Substitutions in a nanobody directed at a Dyella BON domain-containing protein

The surface that the nanobody covers on its target, a BON domain-containing protein from Dyella, consists mainly of one face of a helix and a neighbouring strand. All structures and binding changes described here are computational predictions, not experimental observations.

Target sequence: MRLRMMAGLAIWVAGQALAFQAAPAPTHQAASQIHSSADAQLQASVRRAIANDASLSDAGHRVVVIVSDSAVVLRGRVQDDAEKSRIDMLVRSVSGVKEVTDELDVKQ

Starting nanobody sequence: DVQLVESGGGLVQPGGSLRLSCAASGFTFSSFDMGWFRQAPGKEREFIGAIIASSGRAFYAVSVKGRFTISRDNSKNTLYLQMNSLRPEDTAVYYCAALRTPKDSGDTDFYWGQGTLVTVSS

Predicted complex (target, then binder):
Amino acid sequence: MRLRMMAGLAIWVAGQALAFQAAPAPTHQAASQIHSSADAQLQASVRRAIANDASLSDAGHRVVVIVSDSAVVLRGRVQDDAEKSRIDMLVRSVSGVKEVTDELDVKQ
Amino acid sequence: DVQLVESGGGLVQPGGSLRLSCAASGFTFSSFDMGWFRQAPGKEREFIGAIIASSGRAFYAVSVKGRFTISRDNSKNTLYLQMNSLRPEDTAVYYCAALRTPKDSGDTDFYWGQGTLVTVSS
Repeated sequence: MRLRMMAGLAIWVAGQALAFQAAPAPTHQAASQIHSSADAQLQASVRRAIANDASLSDAGHRVVVIVSDSAVVLRGRVQDDAEKSRIDMLVRSVSGVKEVTDELDVKQ
Repeated sequence: DVQLVESGGGLVQPGGSLRLSCAASGFTFSSFDMGWFRQAPGKEREFIGAIIASSGRAFYAVSVKGRFTISRDNSKNTLYLQMNSLRPEDTAVYYCAALRTPKDSGDTDFYWGQGTLVTVSS
């Protein structure tokens, strides 16, 4: 288990170069945005996973996703306990999510 | 002390079927929502589906709906995944997971299994 991850690092370099060239930013906020760009990419991945789940209700698609340091906070109202659990588990499947704080409330 | 141990993985030909089990211990199985995930080599972990503790209702990712069935047996503390009409794209390590979200501000309990390999190849 410990030593089979030899090839993973090479992929990261190529992806980072392409992303940074497409998103110009102000000088001092550019350094802050670069520092948190992994969180922005993770937030986008989580939102995409939620958006792509056609079985979620309109409320489920509107949940607020907040990412900081690979931790995800979920806020909003969802249709029922099954939808709450579905979104929670779906988010944990996204690569790079380390922690989930589930603040979703079930309607009614 | 929490353990989730998957079994039943192996080599199967396209179009075949396989049933996975996840034996649980160290927690009150009947109070946890249970889920299945998979991770193919070089890909992100993918949510497959889950079954809700309170209602027994199961739900699935679009990629497996109609081919996979999740069930649970609370008397045996065991979660099942029946996989039918298997495709090479279903080749992955399959993981079970257990989730309990408290109604109040308490912490969510979430546990991963160790994984079992399913290979779909002719």

In the starting design, binder residues F37, F47, A50 and L99 gather around target M89 on the helix. Of the nanobody's three binding loops, CDR1 reaches target S85, CDR2 covers the start of the helix, and CDR3 extends toward the strand. Each candidate is made from the best design so far and compared with it.

For binding to the target, A50D is predicted to be strongly detrimental. The small CDR2 alanine rests against target M89, whereas the aspartate candidate has no reliable binding pose. Burying a charge beside a nonpolar methionine is the likely cost.

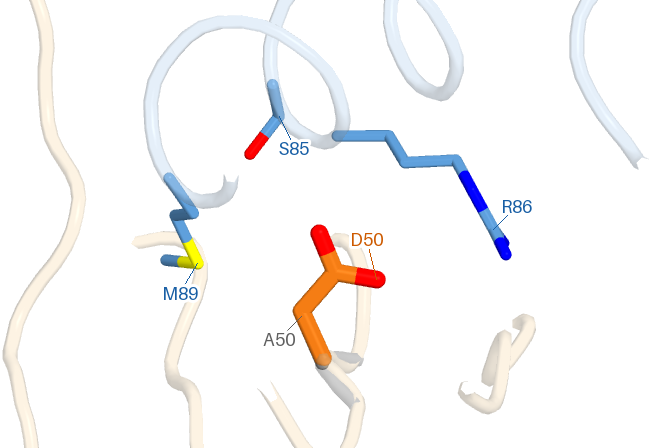
A50D overlaid on the earlier pose, with the old side chain gray, the new one orange, and target S85, R86 and M89 blue. Only one of the repeated predictions is pictured each time, with dashes for its possible hydrogen bonds; the discussion ignores those that don't recur across predictions.

In terms of predicted binding, T101I is a large step backward. The CDR3 threonine lies against target K84 and D102, and with isoleucine the nanobody cannot be placed with confidence. A larger, wholly nonpolar side chain may suit these charged neighbours poorly.

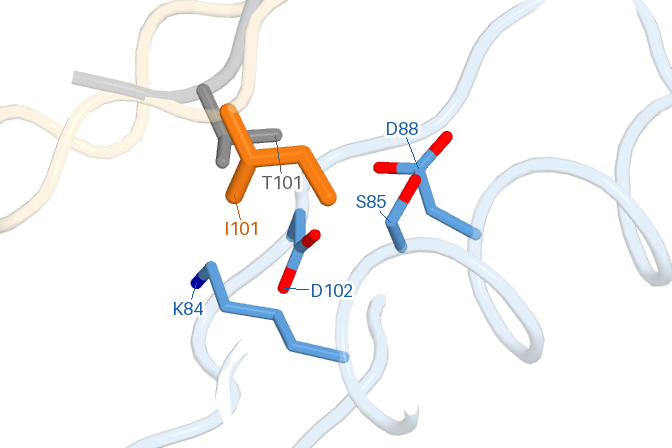
T101I overlaid on the earlier pose, near target K84, S85, D88 and D102.

Swapped into CDR2, I52L boosts predicted binding. Isoleucine contacts target A82, while leucine reaches both A82 and D81. Moving the branch point away from the backbone appears to fit the start of the helix better, and L52 is carried forward.

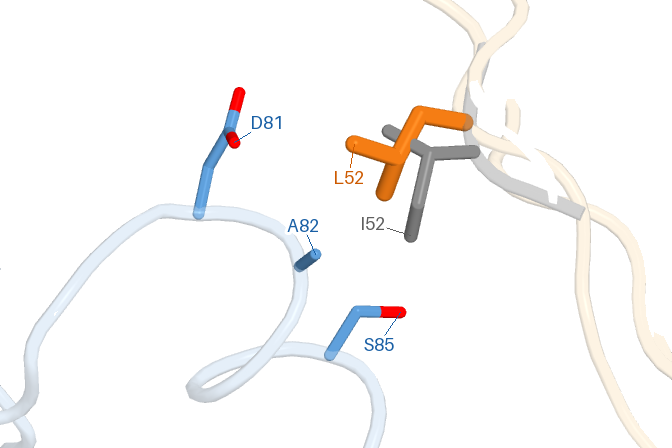
I52L beside target D81, A82 and S85.

F110E, applied to this binder, is expected to yield a much looser complex. The CDR3 phenylalanine lies against target R92, a favorable pairing of an aromatic ring with arginine. Glutamate offers a complementary charge but gives no dependable pose, suggesting that the ring's broad surface matters more.

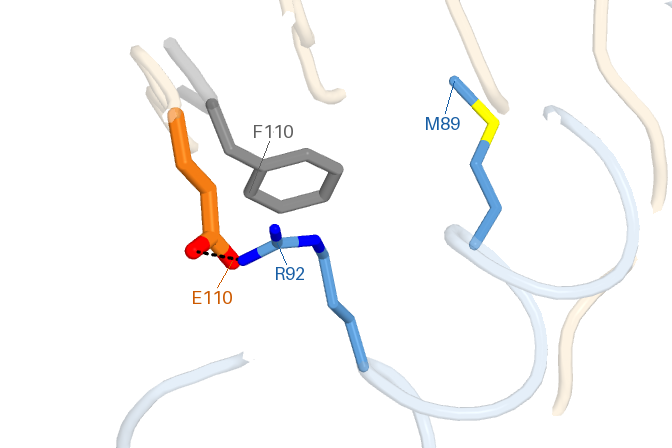
F110E beside target M89 and R92.

Together, D33N and F59Y are predicted to be detrimental to binding. In CDR1, N33 keeps the hydrogen bond to target S85. In CDR2, Y59 retains the packing against target A82 and R86 and adds hydrogen bonds to S85 and the R86 backbone, but binder S54 loses its bond to target D81. The added bonds bring no net benefit, and neither substitution can be blamed alone.

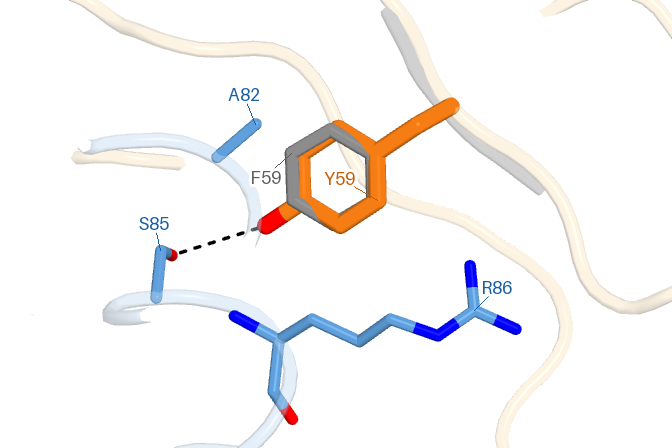
F59Y beside target A82, S85 and R86.

In modelled binding, G35W falls far behind the best design so far. This CDR1 glycine only grazes target M89, and the tryptophan candidate has no credible pose. There is probably too little room for a bulky ring so close to the helix.

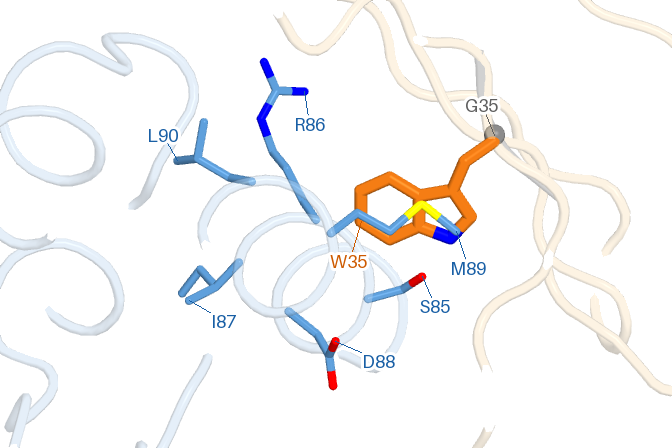
G35W overlaid on the earlier pose, with target residues S85 through L90.

Introduced into CDR3, D107N leaves predicted binding essentially unaltered. Neither aspartate nor asparagine holds a steady contact with the target, so simply removing the charge seems to matter little. The substitution is not kept.

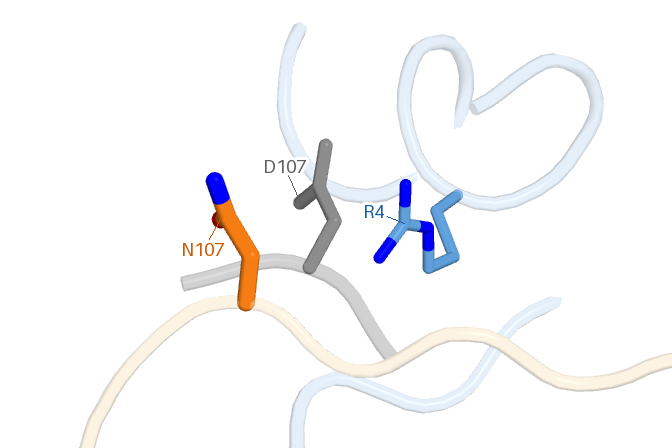
D107N with target R4.

M34F yields a far looser binder in the prediction. Both side chains at this CDR1 position only brush target M89, yet binder S54 loses its hydrogen bond to target D81 and binder T101 its packing against target K84. Position 34 usually points into the nanobody core, so the ring may disturb the loops from within.

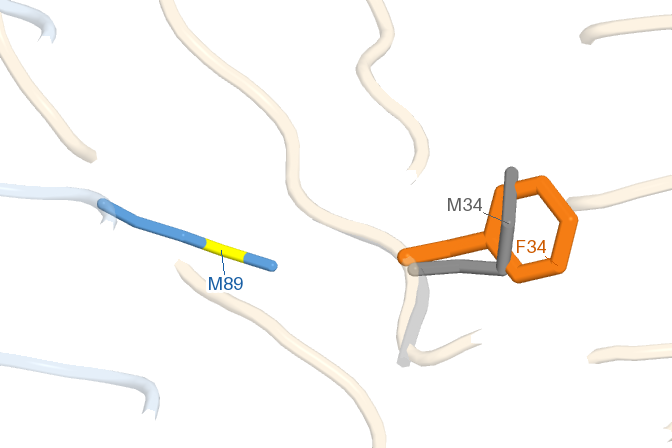
M34F near target M89.

For computed binding, L99I is highly detrimental. The CDR3 leucine spans target S85, D88 and M89, while its isomer leaves the pose uncertain. With hydrophobicity nearly unchanged, the likely cause is shape, since isoleucine branches next to the backbone.

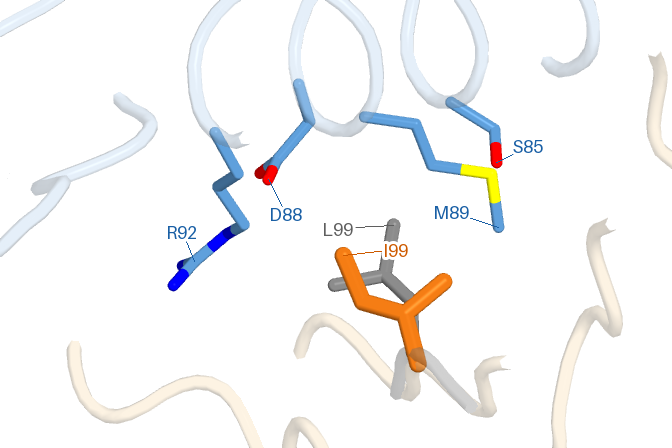
L99I beside target S85, D88, M89 and R92.

T108S is a major step backward in predicted binding. The CDR3 threonine makes only glancing contact with target D88, R92 and D102, yet no reliable pose emerges with serine. These light contacts do not explain why losing a methyl group costs so much, though it may help shape the loop.

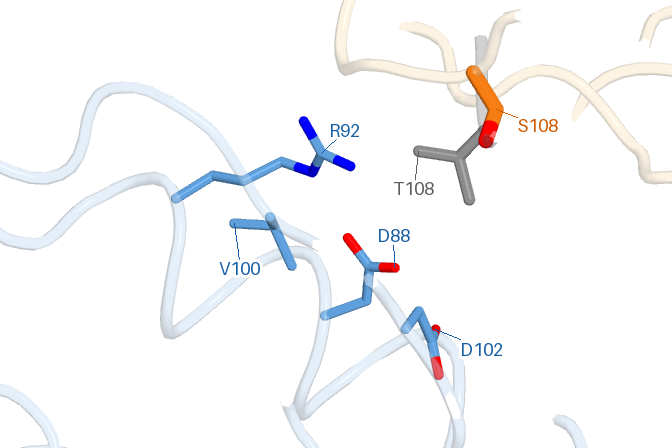
T108S overlaid on the earlier pose, near target D88, R92, V100 and D102.

Swapped into the best design so far, R57H severely impairs modelled binding. The CDR2 arginine forms a salt bridge with target D80 and leans on target A82, whereas histidine, shorter and mostly uncharged, makes no lasting contact. The pose shifts, and hydrogen bonds are lost from binder S54 to target D81 and from the binder Y60 backbone to target R86. The arginine thus appears to anchor this end of the interface.

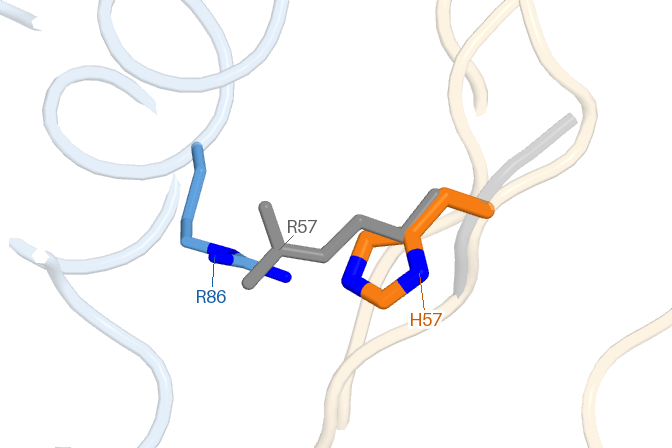
R57H near target R86, with the earlier binder overlaid on the new pose.

D107R is predicted to yield a tighter binder. Where aspartate has no steady partner, arginine lightly touches target V100 and T101 on the strand. Elsewhere, binder F59 gains packing against target S85, binder S105 meets target E103, and binder T108 hydrogen-bonds to the backbone of target V100. Because asparagine makes no appreciable difference here, the gain probably reflects arginine's reach or its positive charge beside an acidic strand. R107 is carried forward with L52.

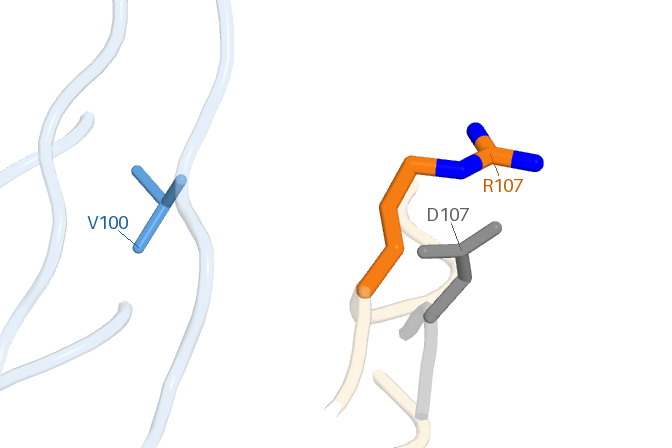
D107R beside target V100.

For binding to the target, D109I is computed to be neutral. Neither side chain at this CDR3 position engages the target consistently, which may explain why so large a chemical change is tolerated. D109 stays.

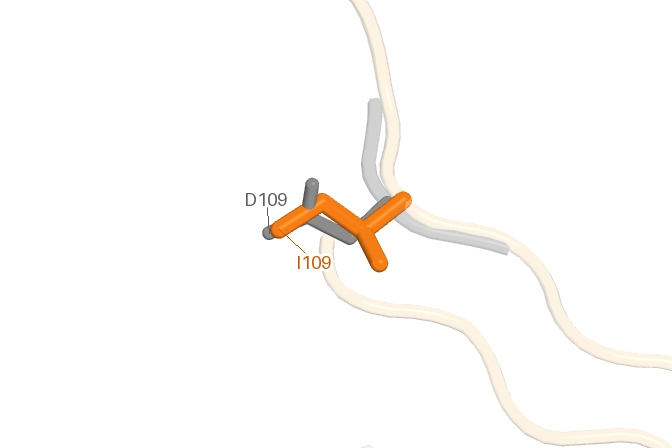
D109I, with no target residue close enough to be drawn.

In terms of expected binding, F59D is a step backward. The phenylalanine covers target A82, S85 and R86, while aspartate merely skims A82 and R86, and binder T101 loses contact with target D102. Any attraction to the target arginine seems insufficient to replace the ring's packing.

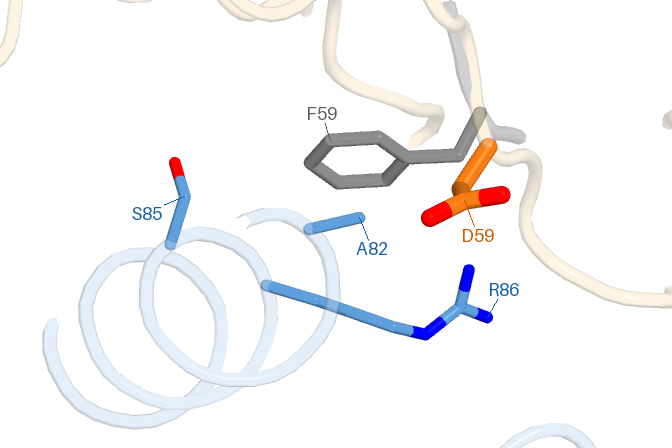
F59D beside target A82, S85 and R86.

Introduced together, G35R and L52W sharply impair predicted binding. Before the change, G35 sits at the edge of target M89 and L52 fits against target D81 and A82; afterwards, the complex cannot be modelled with confidence. Both substitutions add bulk near the helix, so crowding is plausible, but their effects cannot be separated.

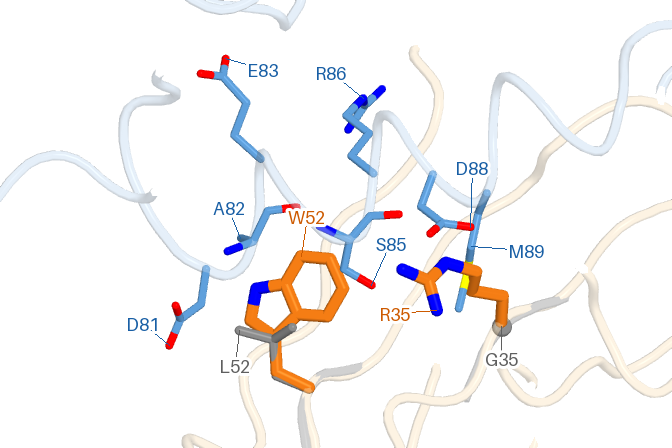
L52W and G35R overlaid on the earlier pose, near target D81, A82, S85 and M89.

M34D with G106A yields a looser binder in the model. Position 34 still only grazes target M89, and A106 in CDR3 loses the glycine's faint contact with target T101 and D102. In a shifted pose, binder F37 meets target L90, binder E44 forms a salt bridge with target R48, and the binder V62 backbone hydrogen-bonds to target S55. In exchange, binder F47, F59 and Y60 lose their contacts with target M89, S85 and R86, respectively. A charge in the core, a less flexible loop, or both could be responsible.

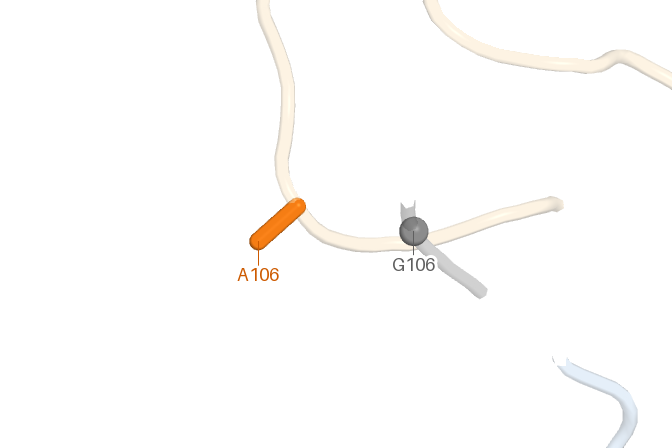
G106A, with the earlier binder overlaid on the new pose and no target residue close enough to be drawn.

For binding to the target, the CDR3 pair D104K and S105W is predicted to be beneficial. Serine contacts target E103, whereas tryptophan lies across both E103 and D105 and hydrogen-bonds to the latter. K104 has no steady contact, and both the aspartate's slight touch on target D102 and binder T101's packing there disappear. The ring's larger surface and the charge reversal near the acidic strand may each contribute, although neither is tested alone. Both are kept.

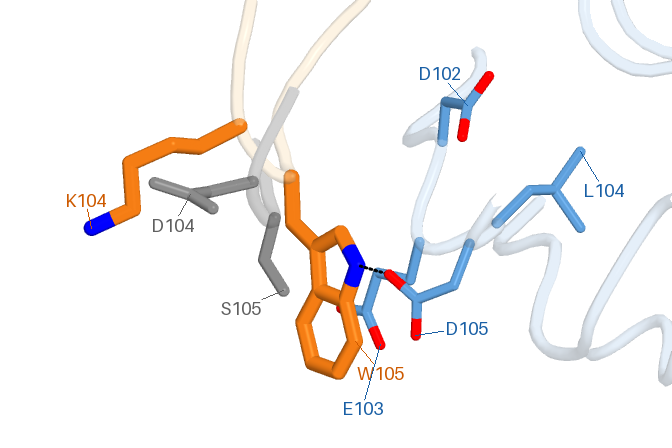
S105W and D104K beside target D102, E103, L104 and D105.

The best design overall carries I52L, D104K, S105W and D107R. Its interface is modelled with confidence, and it is predicted to bind far better than the starting nanobody.

Final sequence: DVQLVESGGGLVQPGGSLRLSCAASGFTFSSFDMGWFRQAPGKEREFIGAILASSGRAFYAVSVKGRFTISRDNSKNTLYLQMNSLRPEDTAVYYCAALRTPKKWGRTDFYWGQGTLVTVSS

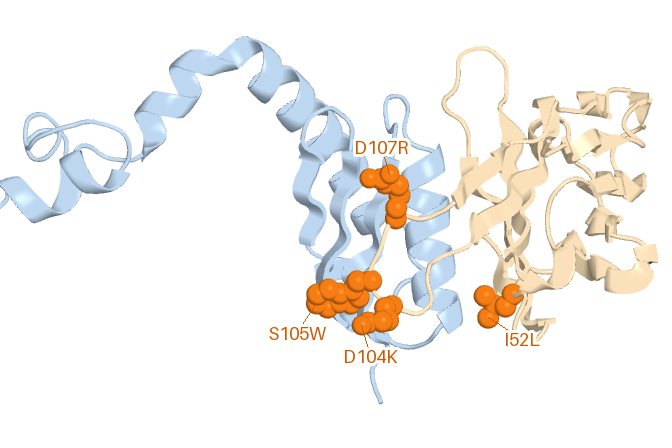
The final complex, with the target pale blue, the binder pale orange, and side chains that differ from the start as orange spheres.

Along the helix, the predictions favor closely fitted nonpolar side chains: binder F37, F47, A50 and L99 around target M89, leucine at binder position 52 against target D81 and A82, and the rings of binder F59 on target R86 and of binder F110 and W112 on target R92. Polar contacts complete this patch, with a salt bridge from binder R57 to target D80 and hydrogen bonds from binder D33, S54 and the Y60 backbone to target S85, D81 and R86, respectively.

Along the acidic strand, they favor a more positive CDR3 that lies close to the target backbone. In the final complex, binder R107 forms a salt bridge with target E99, and binder W105 covers target E103 and D105. Binder G106 and T108 make backbone-to-backbone hydrogen bonds with target D102 and V100, and T108 also bonds to target R92.

The predictions disfavor acidic side chains at binder packing positions 50, 59 and 110, bulk at position 35, and replacement of M34 or R57. They also warn against seemingly mild substitutions in CDR3, where L99I, T101I and T108S each carry a large computed cost.